Biochemist: The binder covers a surface of loops and short strand segments, rich in arginines, on a methyltransferase from Alphaproteobacteria.

The target sequence is: MHVINPAGFEALFRANPDPWNYATSRFEAYKRGILLKACGPTIRGRALELACANGETTRALAPKCLRLLALDASATAVGEASHRLAGMETVTIRQALLPADLPRQPFDLIVVSELLYYLSASDSERLIVSLARSTAPGGRVVLLHHHVDFDDAAQHPNDAHRNAVRSLARIMSIVFHHRDRRFDCVAFARGR

The starting minibinder, 63 residues long, is: MNILEFLLGLDDEEMREVASELEVKDQLVWIDPEDDKLYRTQIFETEDGTYIYTVEITEEEAN

Here is the predicted structure of the unmutated complex.
């Protein structure tokens, strides 16, 4: 099992600022729509997006949040996302290596999209536990991951996603679940 | 300008001040065991929708 480190992500983004075709893909737009639906109709005060990449999802999330912090390990991705979100003073985009650099503060919404399978099983479990603890009362965690395995994944995407869902379901309620042939999206709500 | 556009322009201090003037449907003051800090989570109902906002507060603000 091997993992793409920050340098590997940086090289990928240097070669192509939109390496997964996030801006133009009809499928990516569809996934983004499902992600937004999973966030629900409530406008969230403080939101955290992990692995924001080039910022296409960040741009879509911004109207649903009063403050949005978006993180990525790649300086090039952060640069591209910062350009895309320029002029949106409620959005902060920052370089961060997860789980080590996770902000220690509560959030009203946490979005984890296409991330966990890049982490070891132990790191992804540690991150998920920390995210559950960082979710404010009434807050929500949204997970979205594709099903397809690939060589640079540290875990099979289905395993990473399923284990995270099991961990969160012990202490948070599932309030949205979109099952798709290509990806799975789940939202969890924290009670009072 | 609707309520959402107004709120998007506020910093945390401004948001704390405005929160006292909004119609609060529910709120909770709580201590986060991870950092031992005091927070307030409020749910606002407006003509434009439902909002939830969590902000760190002082003991004086919690009164």
């Amino acid at each position: 099992m091997h993992v793409i480190n920050p340098a590997g992500f940086e090289a990928l983004f240097r070669a192509n600022p939109d390496p997964w075709n996030y801006a133009t893909s009809r499928f990516e737009a569809y996934k983004r729509g499902i992600l937004l639906k999973a966030c629900g109709p409530t406008i969230r005060g403080r939101a955290l997006e992990l692995a924001c990449a080039n910022g296409e999802t960040t741009r879509a999330l911004a109207p649903k949040c009063l403050r949005l912090l978006a993180l990525d390990a790649s300086a090039t991705a952060v640069g591209e996302a910062s350009h895309r979100l320029a002029g949106m003073e409620t959005v902060t985009i920052r370089q961060a290596l997860l789980p080590a650099d996770l902000p220690r503060q509560p959030f009203d919404l946490i979005v984890v999209s296409e991330l966990l399978y890049y982490l070891s099983a132990s790191d992804s479990e540690r991150l998920i536990v920390s995210l559950a603890r960082s979710t404010a009362p009434g807050g929500r965690v949204v997970l979205l991951h594709h099903h397809v395995d690939f060589d640079d994944a540290a875990q099979h995407p289905n395993d990473a996603h399923r284990n995270a869902v099991r961990s969160l379901a012990r202490i948070m309620s599932i309030v949205f679940h979109h099952r798709d042939r290509r990806f799975d999206c789940v939202a969890f709500a924290r009670g009072r | 300008m609707n309520i959402l556009e107004f709120l998007l322009g506020l910093d945390d201090e401004e948001m704390r001040e405005v929160a006292s003037e909004l119609e609060v449907k529910d709120q909770l003051v709580w201590i986060d065991p991870e950092d031992d800090k005091l927070y307030r989570t409020q749910i606002f109902e407006t003509e434009d929708g439902t909002y939830i906002y969590t902000v760190e507060i002082t003991e004086e603000e919690a009164n």

How do they fit together?

Structural biologist: The binder's third strand pairs with the target's backbone at Ile43 and Gly45. Its helices cover the target's Ile43 and Leu66, and its first strand reaches Pro106, Pro137 and Arg192. Every structure and change in binding here is a computed prediction, unconfirmed by experiment.

Biochemist: Each step is compared with the best design so far, the parent sequence. What happens with Leu10→Gly and Ile52→Trp in the binder?

Structural biologist: Leu10, in a loop, makes a backbone hydrogen bond to the target's Arg67. Ile52 forms the strand pairing and rests against the target's Thr42, Arg44 and Gly138. The variant is a poorer predicted binder and is dropped. It has no reliable placement, so I can only suspect that tryptophan crowds the strand or glycine loosens the loop.

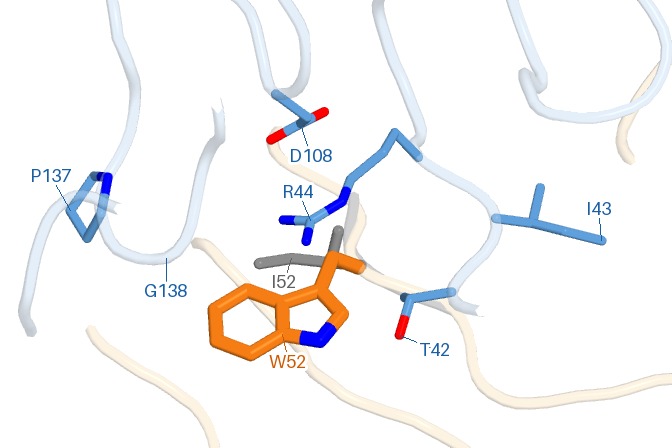
Ile52→Trp near the target's Thr42, Ile43, Arg44 and Gly138, with the old side chain gray, the new one orange and target residues blue. Dashes in these pictures mark polar contacts in a single prediction; the text counts only contacts that most of the models share.

Biochemist: What about Leu7→Ile with Tyr39→Phe?

Structural biologist: Leu7, in the first helix, touches the target's Leu66, and Tyr39, in the second strand, lies against its Pro106. Predicted binding is essentially unchanged, so the parent sequence stays. Both contacts survive, suggesting that similar nonpolar surfaces suffice, although the binder's Glu34 loses its hydrogen bond to the target's Arg104.

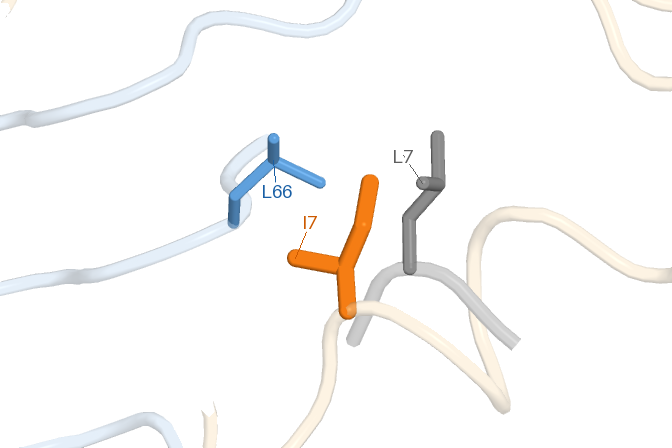
Leu7→Ile beside the target's Leu66.

Biochemist: And Glu34→Asp by itself?

Structural biologist: This loop glutamate has that backbone bond to Arg104 and a salt bridge to the target's Arg133. The swap makes no clear difference to predicted binding and is not kept. The shorter aspartate only grazes Arg133, so those interactions probably contribute little.

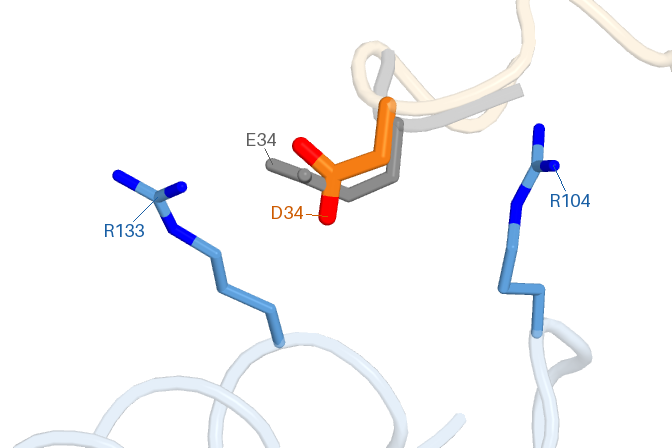
Glu34→Asp with the target's Arg104 and Arg133.

Biochemist: What does reversing a charge with Asp11→Lys do?

Structural biologist: Asp11 sits in a loop, just brushing the target's Arg67. Binding is predicted to stay level, and the parent sequence stands. Lysine is equally peripheral, which may explain the tolerance, while the binder's Asp12 gains a salt bridge to Arg67.

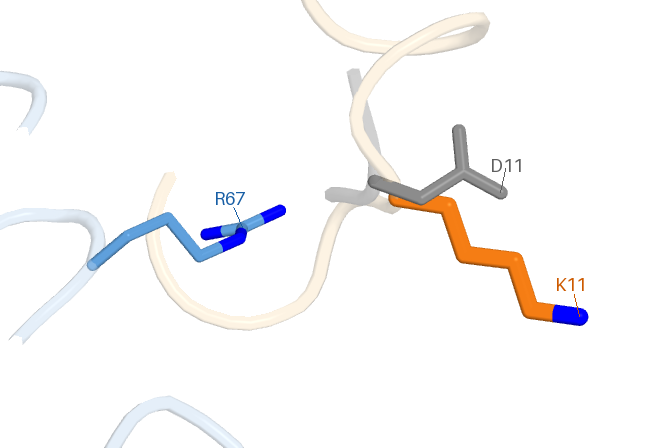
Asp11→Lys near the target's Arg67.

Biochemist: How do Asp32→Arg and Tyr53→Arg fare?

Structural biologist: Asp32, in the first strand, skims the target's Pro106, and Tyr53, in the third, covers its Gly45 and Leu66. The variant is a comparable predicted binder and is set aside. Arg32 leans on the target's Gln105 and Pro106 and hydrogen-bonds to Ser134. Arg53 keeps Gly45 but loses Leu66 and brings positive charge near the target's Arg46. Gains and costs may cancel.

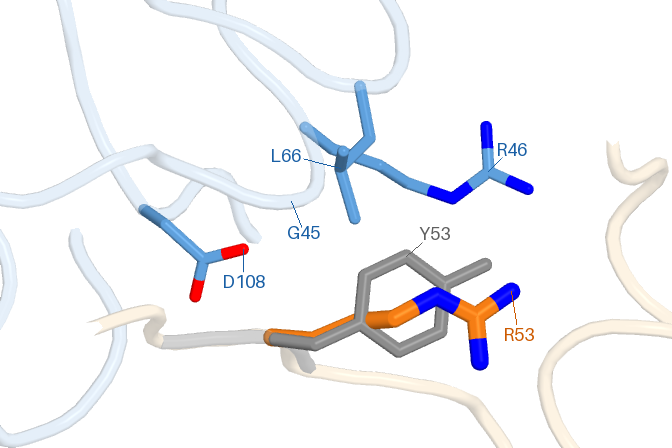
Tyr53→Arg among the target's Gly45, Arg46, Leu66 and Asp108.

Biochemist: What follows from Leu28→Glu and Ile52→Tyr?

Structural biologist: Leu28, in the first strand, nestles against the target's Pro137 and Arg192, while Ile52 pairs with its Ile43 and Gly45. The swaps are predicted to diminish binding greatly and are discarded. No dependable complex emerges. Both aromatics at 52 accompany losses, hinting at limited room, but placing a charge against proline could also be responsible.

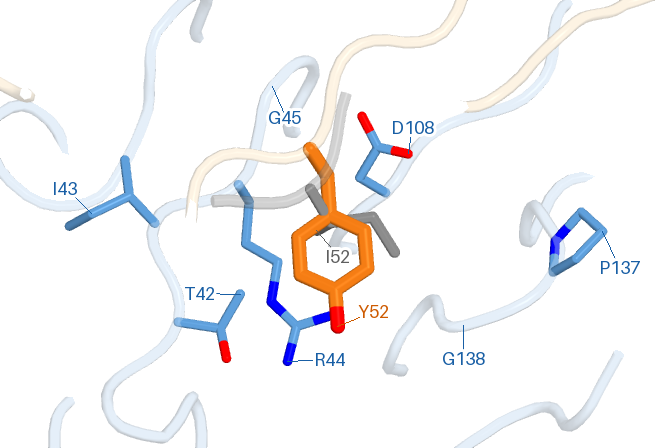
Ile52→Tyr, overlaid on the parent sequence's pose, near the target's Thr42, Ile43, Arg44, Gly45 and Gly138.

Biochemist: Suppose two acids are lengthened, with Asp12→Glu and Asp26→Glu?

Structural biologist: Asp12, in the second helix, forms a salt bridge with the target's Arg46, and Asp26, in the first strand, with its Arg192. Predicted binding holds steady, so neither swap is adopted. Both bridges persist, and Glu26 also lies along Arg192. Flexible arginines can presumably accommodate either length.

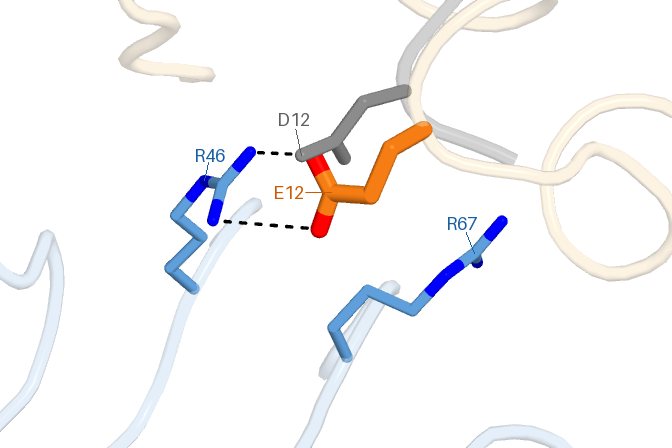
Asp12→Glu with the target's Arg46 and Arg67.

Biochemist: What about the binder's own Ile43→Glu, together with Tyr53→Lys?

Structural biologist: That isoleucine, in the second strand, has no lasting contact with the target, whereas Tyr53 covers the target's Gly45 and Leu66. This is a much poorer predicted binder, and we keep the parent sequence. Its position on the target is uncertain. Since arginine was tolerated at 53, Glu43 may be disturbing the binder's fold, but neither swap is tested alone.

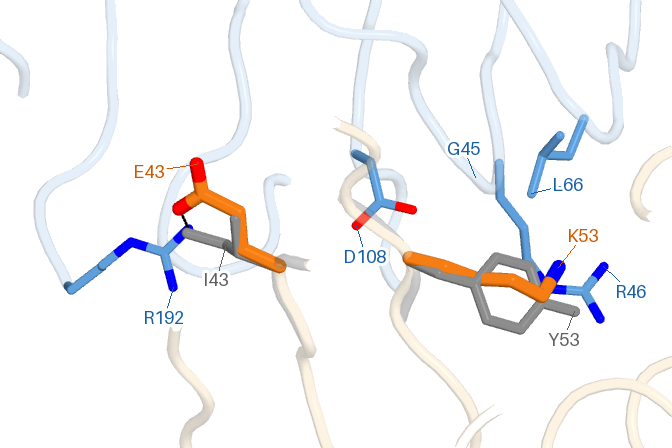
Tyr53→Lys and Ile43→Glu in the binder, with the target's Gly45, Arg46, Leu66, Asp108 and Arg192.

Biochemist: And Asp32→Met with Thr54→Arg?

Structural biologist: Asp32 has only its glancing contact with Pro106. Thr54, in the third strand, hydrogen-bonds to the target's Asp108 through backbone and side chain, and touches Ala136. The pair is predicted to diminish binding sharply and is abandoned. There is no trustworthy arrangement to inspect. Position 32 accepted arginine earlier, so I suspect Arg54 is too long for threonine's niche, despite the acid nearby.

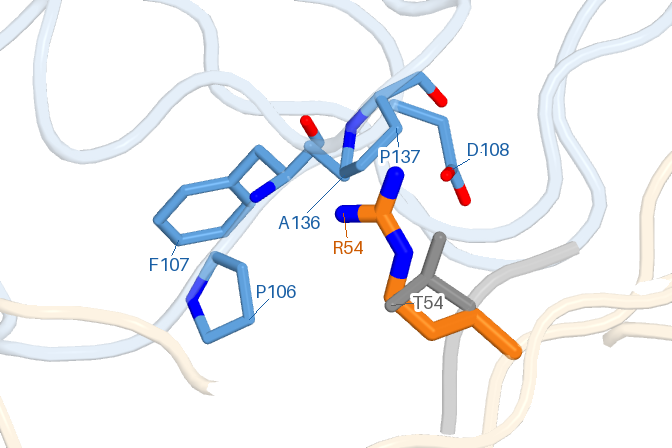
Thr54→Arg, overlaid on the parent sequence's pose, near the target's Pro106, Asp108 and Ala136.

Biochemist: What does Tyr51→Leu do?

Structural biologist: Tyr51, in the third strand, sits against the target's Ile43 and Leu66. The swap is predicted to boost binding greatly, and this variant becomes the parent sequence. Leucine keeps both partners. The binder's Thr50 now meets the target's Thr42 and Asp12 bridges to Arg67, although Leu7 leaves the target's Leu66 and Leu8 leaves Thr90. A smaller, wholly nonpolar side chain probably lets the strand settle better on this hydrophobic patch.

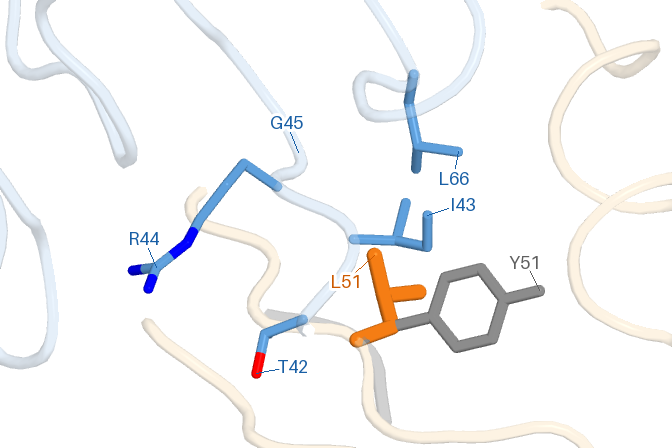
Tyr51→Leu with the target's Thr42, Ile43, Arg44, Gly45 and Leu66.

Biochemist: How about Leu4→Phe and Val18→Ala?

Structural biologist: Leu4, in the first helix, touches the target's Ile43, while Val18, in the second, makes no consistent target contact. The result is a better predicted binder, and both swaps are carried forward. Phe4 stays on Ile43, Ala18 remains off the interface, and the binder's Leu8 regains the target's Thr90. The broad ring may cover Ile43 better, though Ala18 could help indirectly.

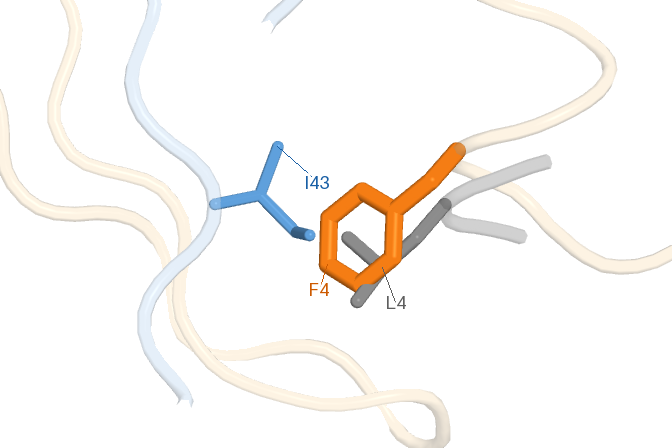
Leu4→Phe against the target's Ile43.

Biochemist: What happens with Leu8→Ala and Val55→Asp?

Structural biologist: Leu8, in the first helix, contacts the target's Leu66 and Thr90. Val55, in the third strand, has no regular partner on the target. Together the swaps are predicted to boost binding, and both join the parent sequence. Ala8 keeps Leu66 and adds a backbone hydrogen bond to Arg67, while Asp55 forms a salt bridge with Arg46. The binder's Tyr53 also hydrogen-bonds to Arg46, and Leu51 reaches the target's Arg44. Charge pairing and a closer helix are both plausible causes.

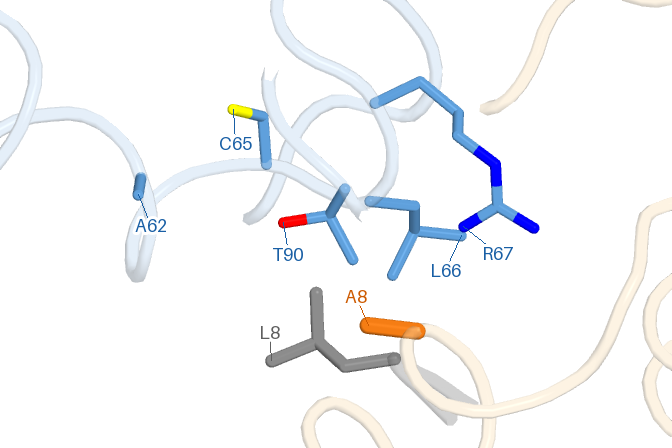
Leu8→Ala near the target's Leu66, Arg67 and Thr90.

Biochemist: And Phe4→Met with Asp55→Tyr?

Structural biologist: Phe4 rests on the target's Ile43, and Asp55 pairs with its Arg46. The variant is a far poorer predicted binder and is not retained. Met4 reaches the target's Ile43, Lys64 and Leu66, but Tyr55 finds no stable partner. Despite some new packing elsewhere, the binder's Asp12 loses Arg67, Met15 loses Leu66 and Thr50 loses Thr42. Removing the acid likely costs something, as may removing the ring.

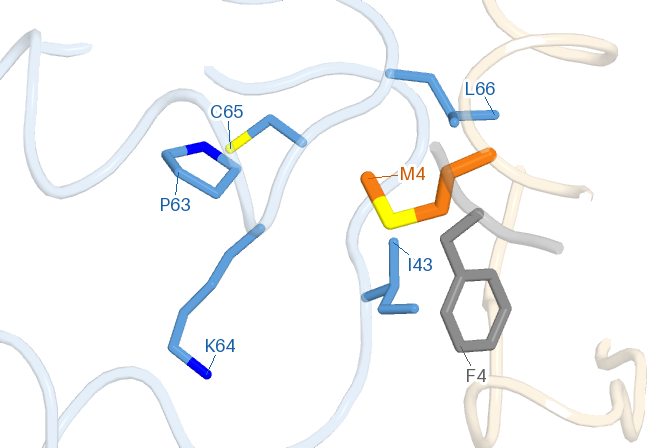
Phe4→Met beside the target's Ile43, Lys64 and Leu66.

Biochemist: What about Phe4→Leu with Trp30→Ala?

Structural biologist: Phe4 covers the target's Ile43, and Trp30, in the first strand, spreads across its Pro106, Ala136 and Pro137. A large drop in binding is predicted, so the parent sequence remains. The binder shifts, with Leu4 now on the target's Ile174 and Val175 and Ala30 making no sustained contact. Leu4 suited the original pose in earlier designs, which points to tryptophan as an anchor.

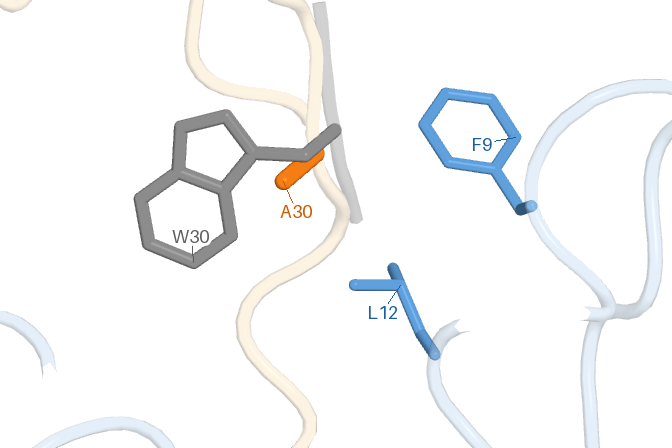
Trp30→Ala, with the previous binder overlaid on the new pose, near the target's Phe9 and Leu12.

Biochemist: What does Phe4→His do alone?

Structural biologist: It replaces the ring lying on the target's Ile43. The swap is predicted to diminish binding and is left behind. Histidine still touches Ile43, and the binder's Tyr53 gains the target's Leu66 while Leu51 loses Arg44. A smaller, polar ring is probably a worse match for isoleucine.

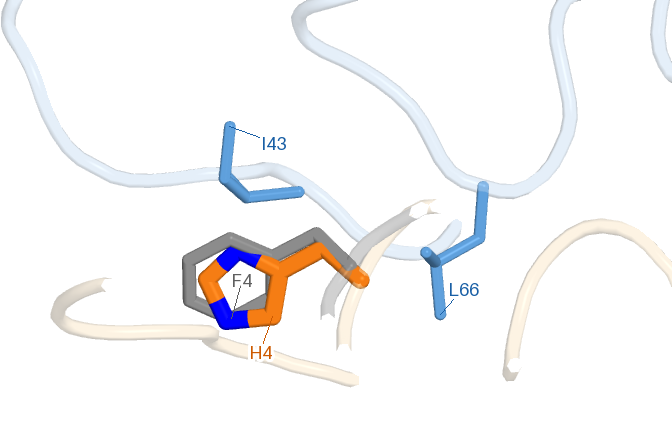
Phe4→His with the target's Ile43 and Leu66.

Biochemist: How do Leu51→Met and Tyr53→Ala compare?

Structural biologist: Leu51 contacts the target's Ile43, Arg44 and Leu66, while Tyr53 lies over Gly45 and hydrogen-bonds to Arg46. Predicted binding is much the same, and the parent sequence is kept. Met51 holds Ile43 and Leu66, but Ala53 hardly reaches Gly45 or Asp108. Apparently another flexible nonpolar residue can serve at 51, and the ring at 53 is dispensable here.

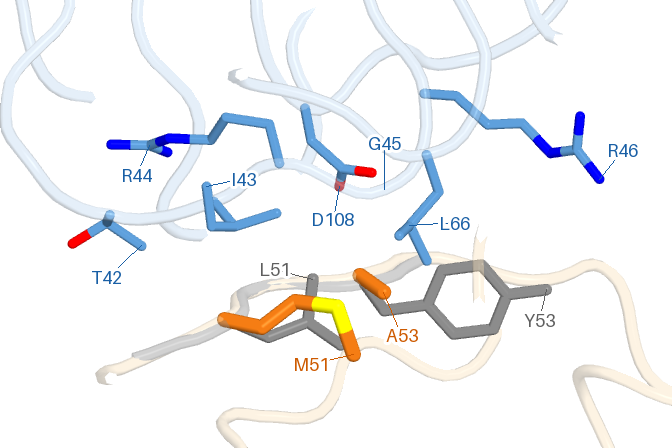
Leu51→Met and Tyr53→Ala with the target's Ile43, Arg44, Gly45, Arg46, Leu66 and Asp108.

Biochemist: And Ala8→Gln with Asp12→Trp?

Structural biologist: Ala8 touches the target's Leu66 and bonds through its backbone to Arg67, which is also Asp12's salt-bridge partner. The variant is a similar predicted binder and is not taken up. Gln8 hydrogen-bonds to the backbone of the target's Ala62 and Cys65 and meets Leu66 and Thr90. Trp12 lies against Arg46 and Arg67, while the binder's Tyr53 loses its bond to Arg46. The new contacts may simply offset those lost.

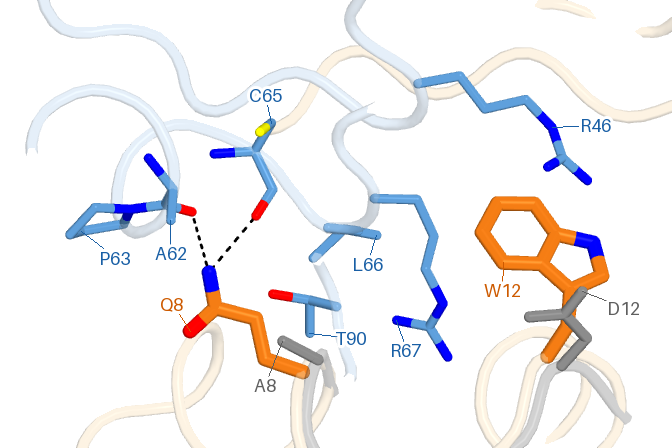
Ala8→Gln and Asp12→Trp near the target's Arg46, Ala62, Cys65, Leu66, Arg67 and Thr90.

Biochemist: Which design comes out best overall?

Structural biologist: The one carrying Leu4→Phe, Leu8→Ala, Val18→Ala, Tyr51→Leu and Val55→Asp. It is a far better predicted binder than the start, with a confidently modelled interface.

Its sequence is: MNIFEFLAGLDDEEMREAASELEVKDQLVWIDPEDDKLYRTQIFETEDGTLIYTDEITEEEAN

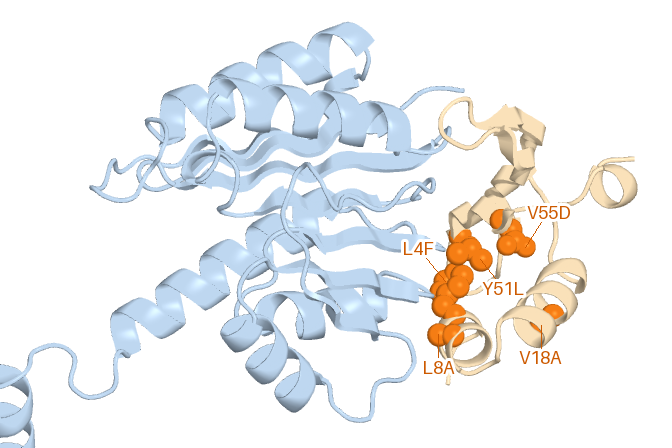
The whole final complex, with the target pale blue, the binder pale orange and side chains that differ from the start as orange spheres.

Biochemist: So what does this target want from a binder?

Structural biologist: The predictions favor a strand paired with the target's Ile43 and Gly45, flanked by nonpolar packing. The clearest preference is leucine over tyrosine at binder position 51, against the target's Ile43 and Leu66, followed by phenylalanine over histidine at 4. Evidence from paired swaps supports keeping Trp30 and Leu28 on the proline patch, compact Ile52 in the strand, Thr54 beside the target's Asp108, and an acid at 55 facing its Arg46. Binder positions 8, 11, 12, 32, 34 and 53 appear more forgiving.

The changes to avoid, judging by the predictions, are bulky side chains at 52 or 54, a polar ring at 4, and removal of Trp30 or Asp55. Charges replacing the binder's Leu28 or Ile43 also look risky, even though the latter has no persistent contact with the target.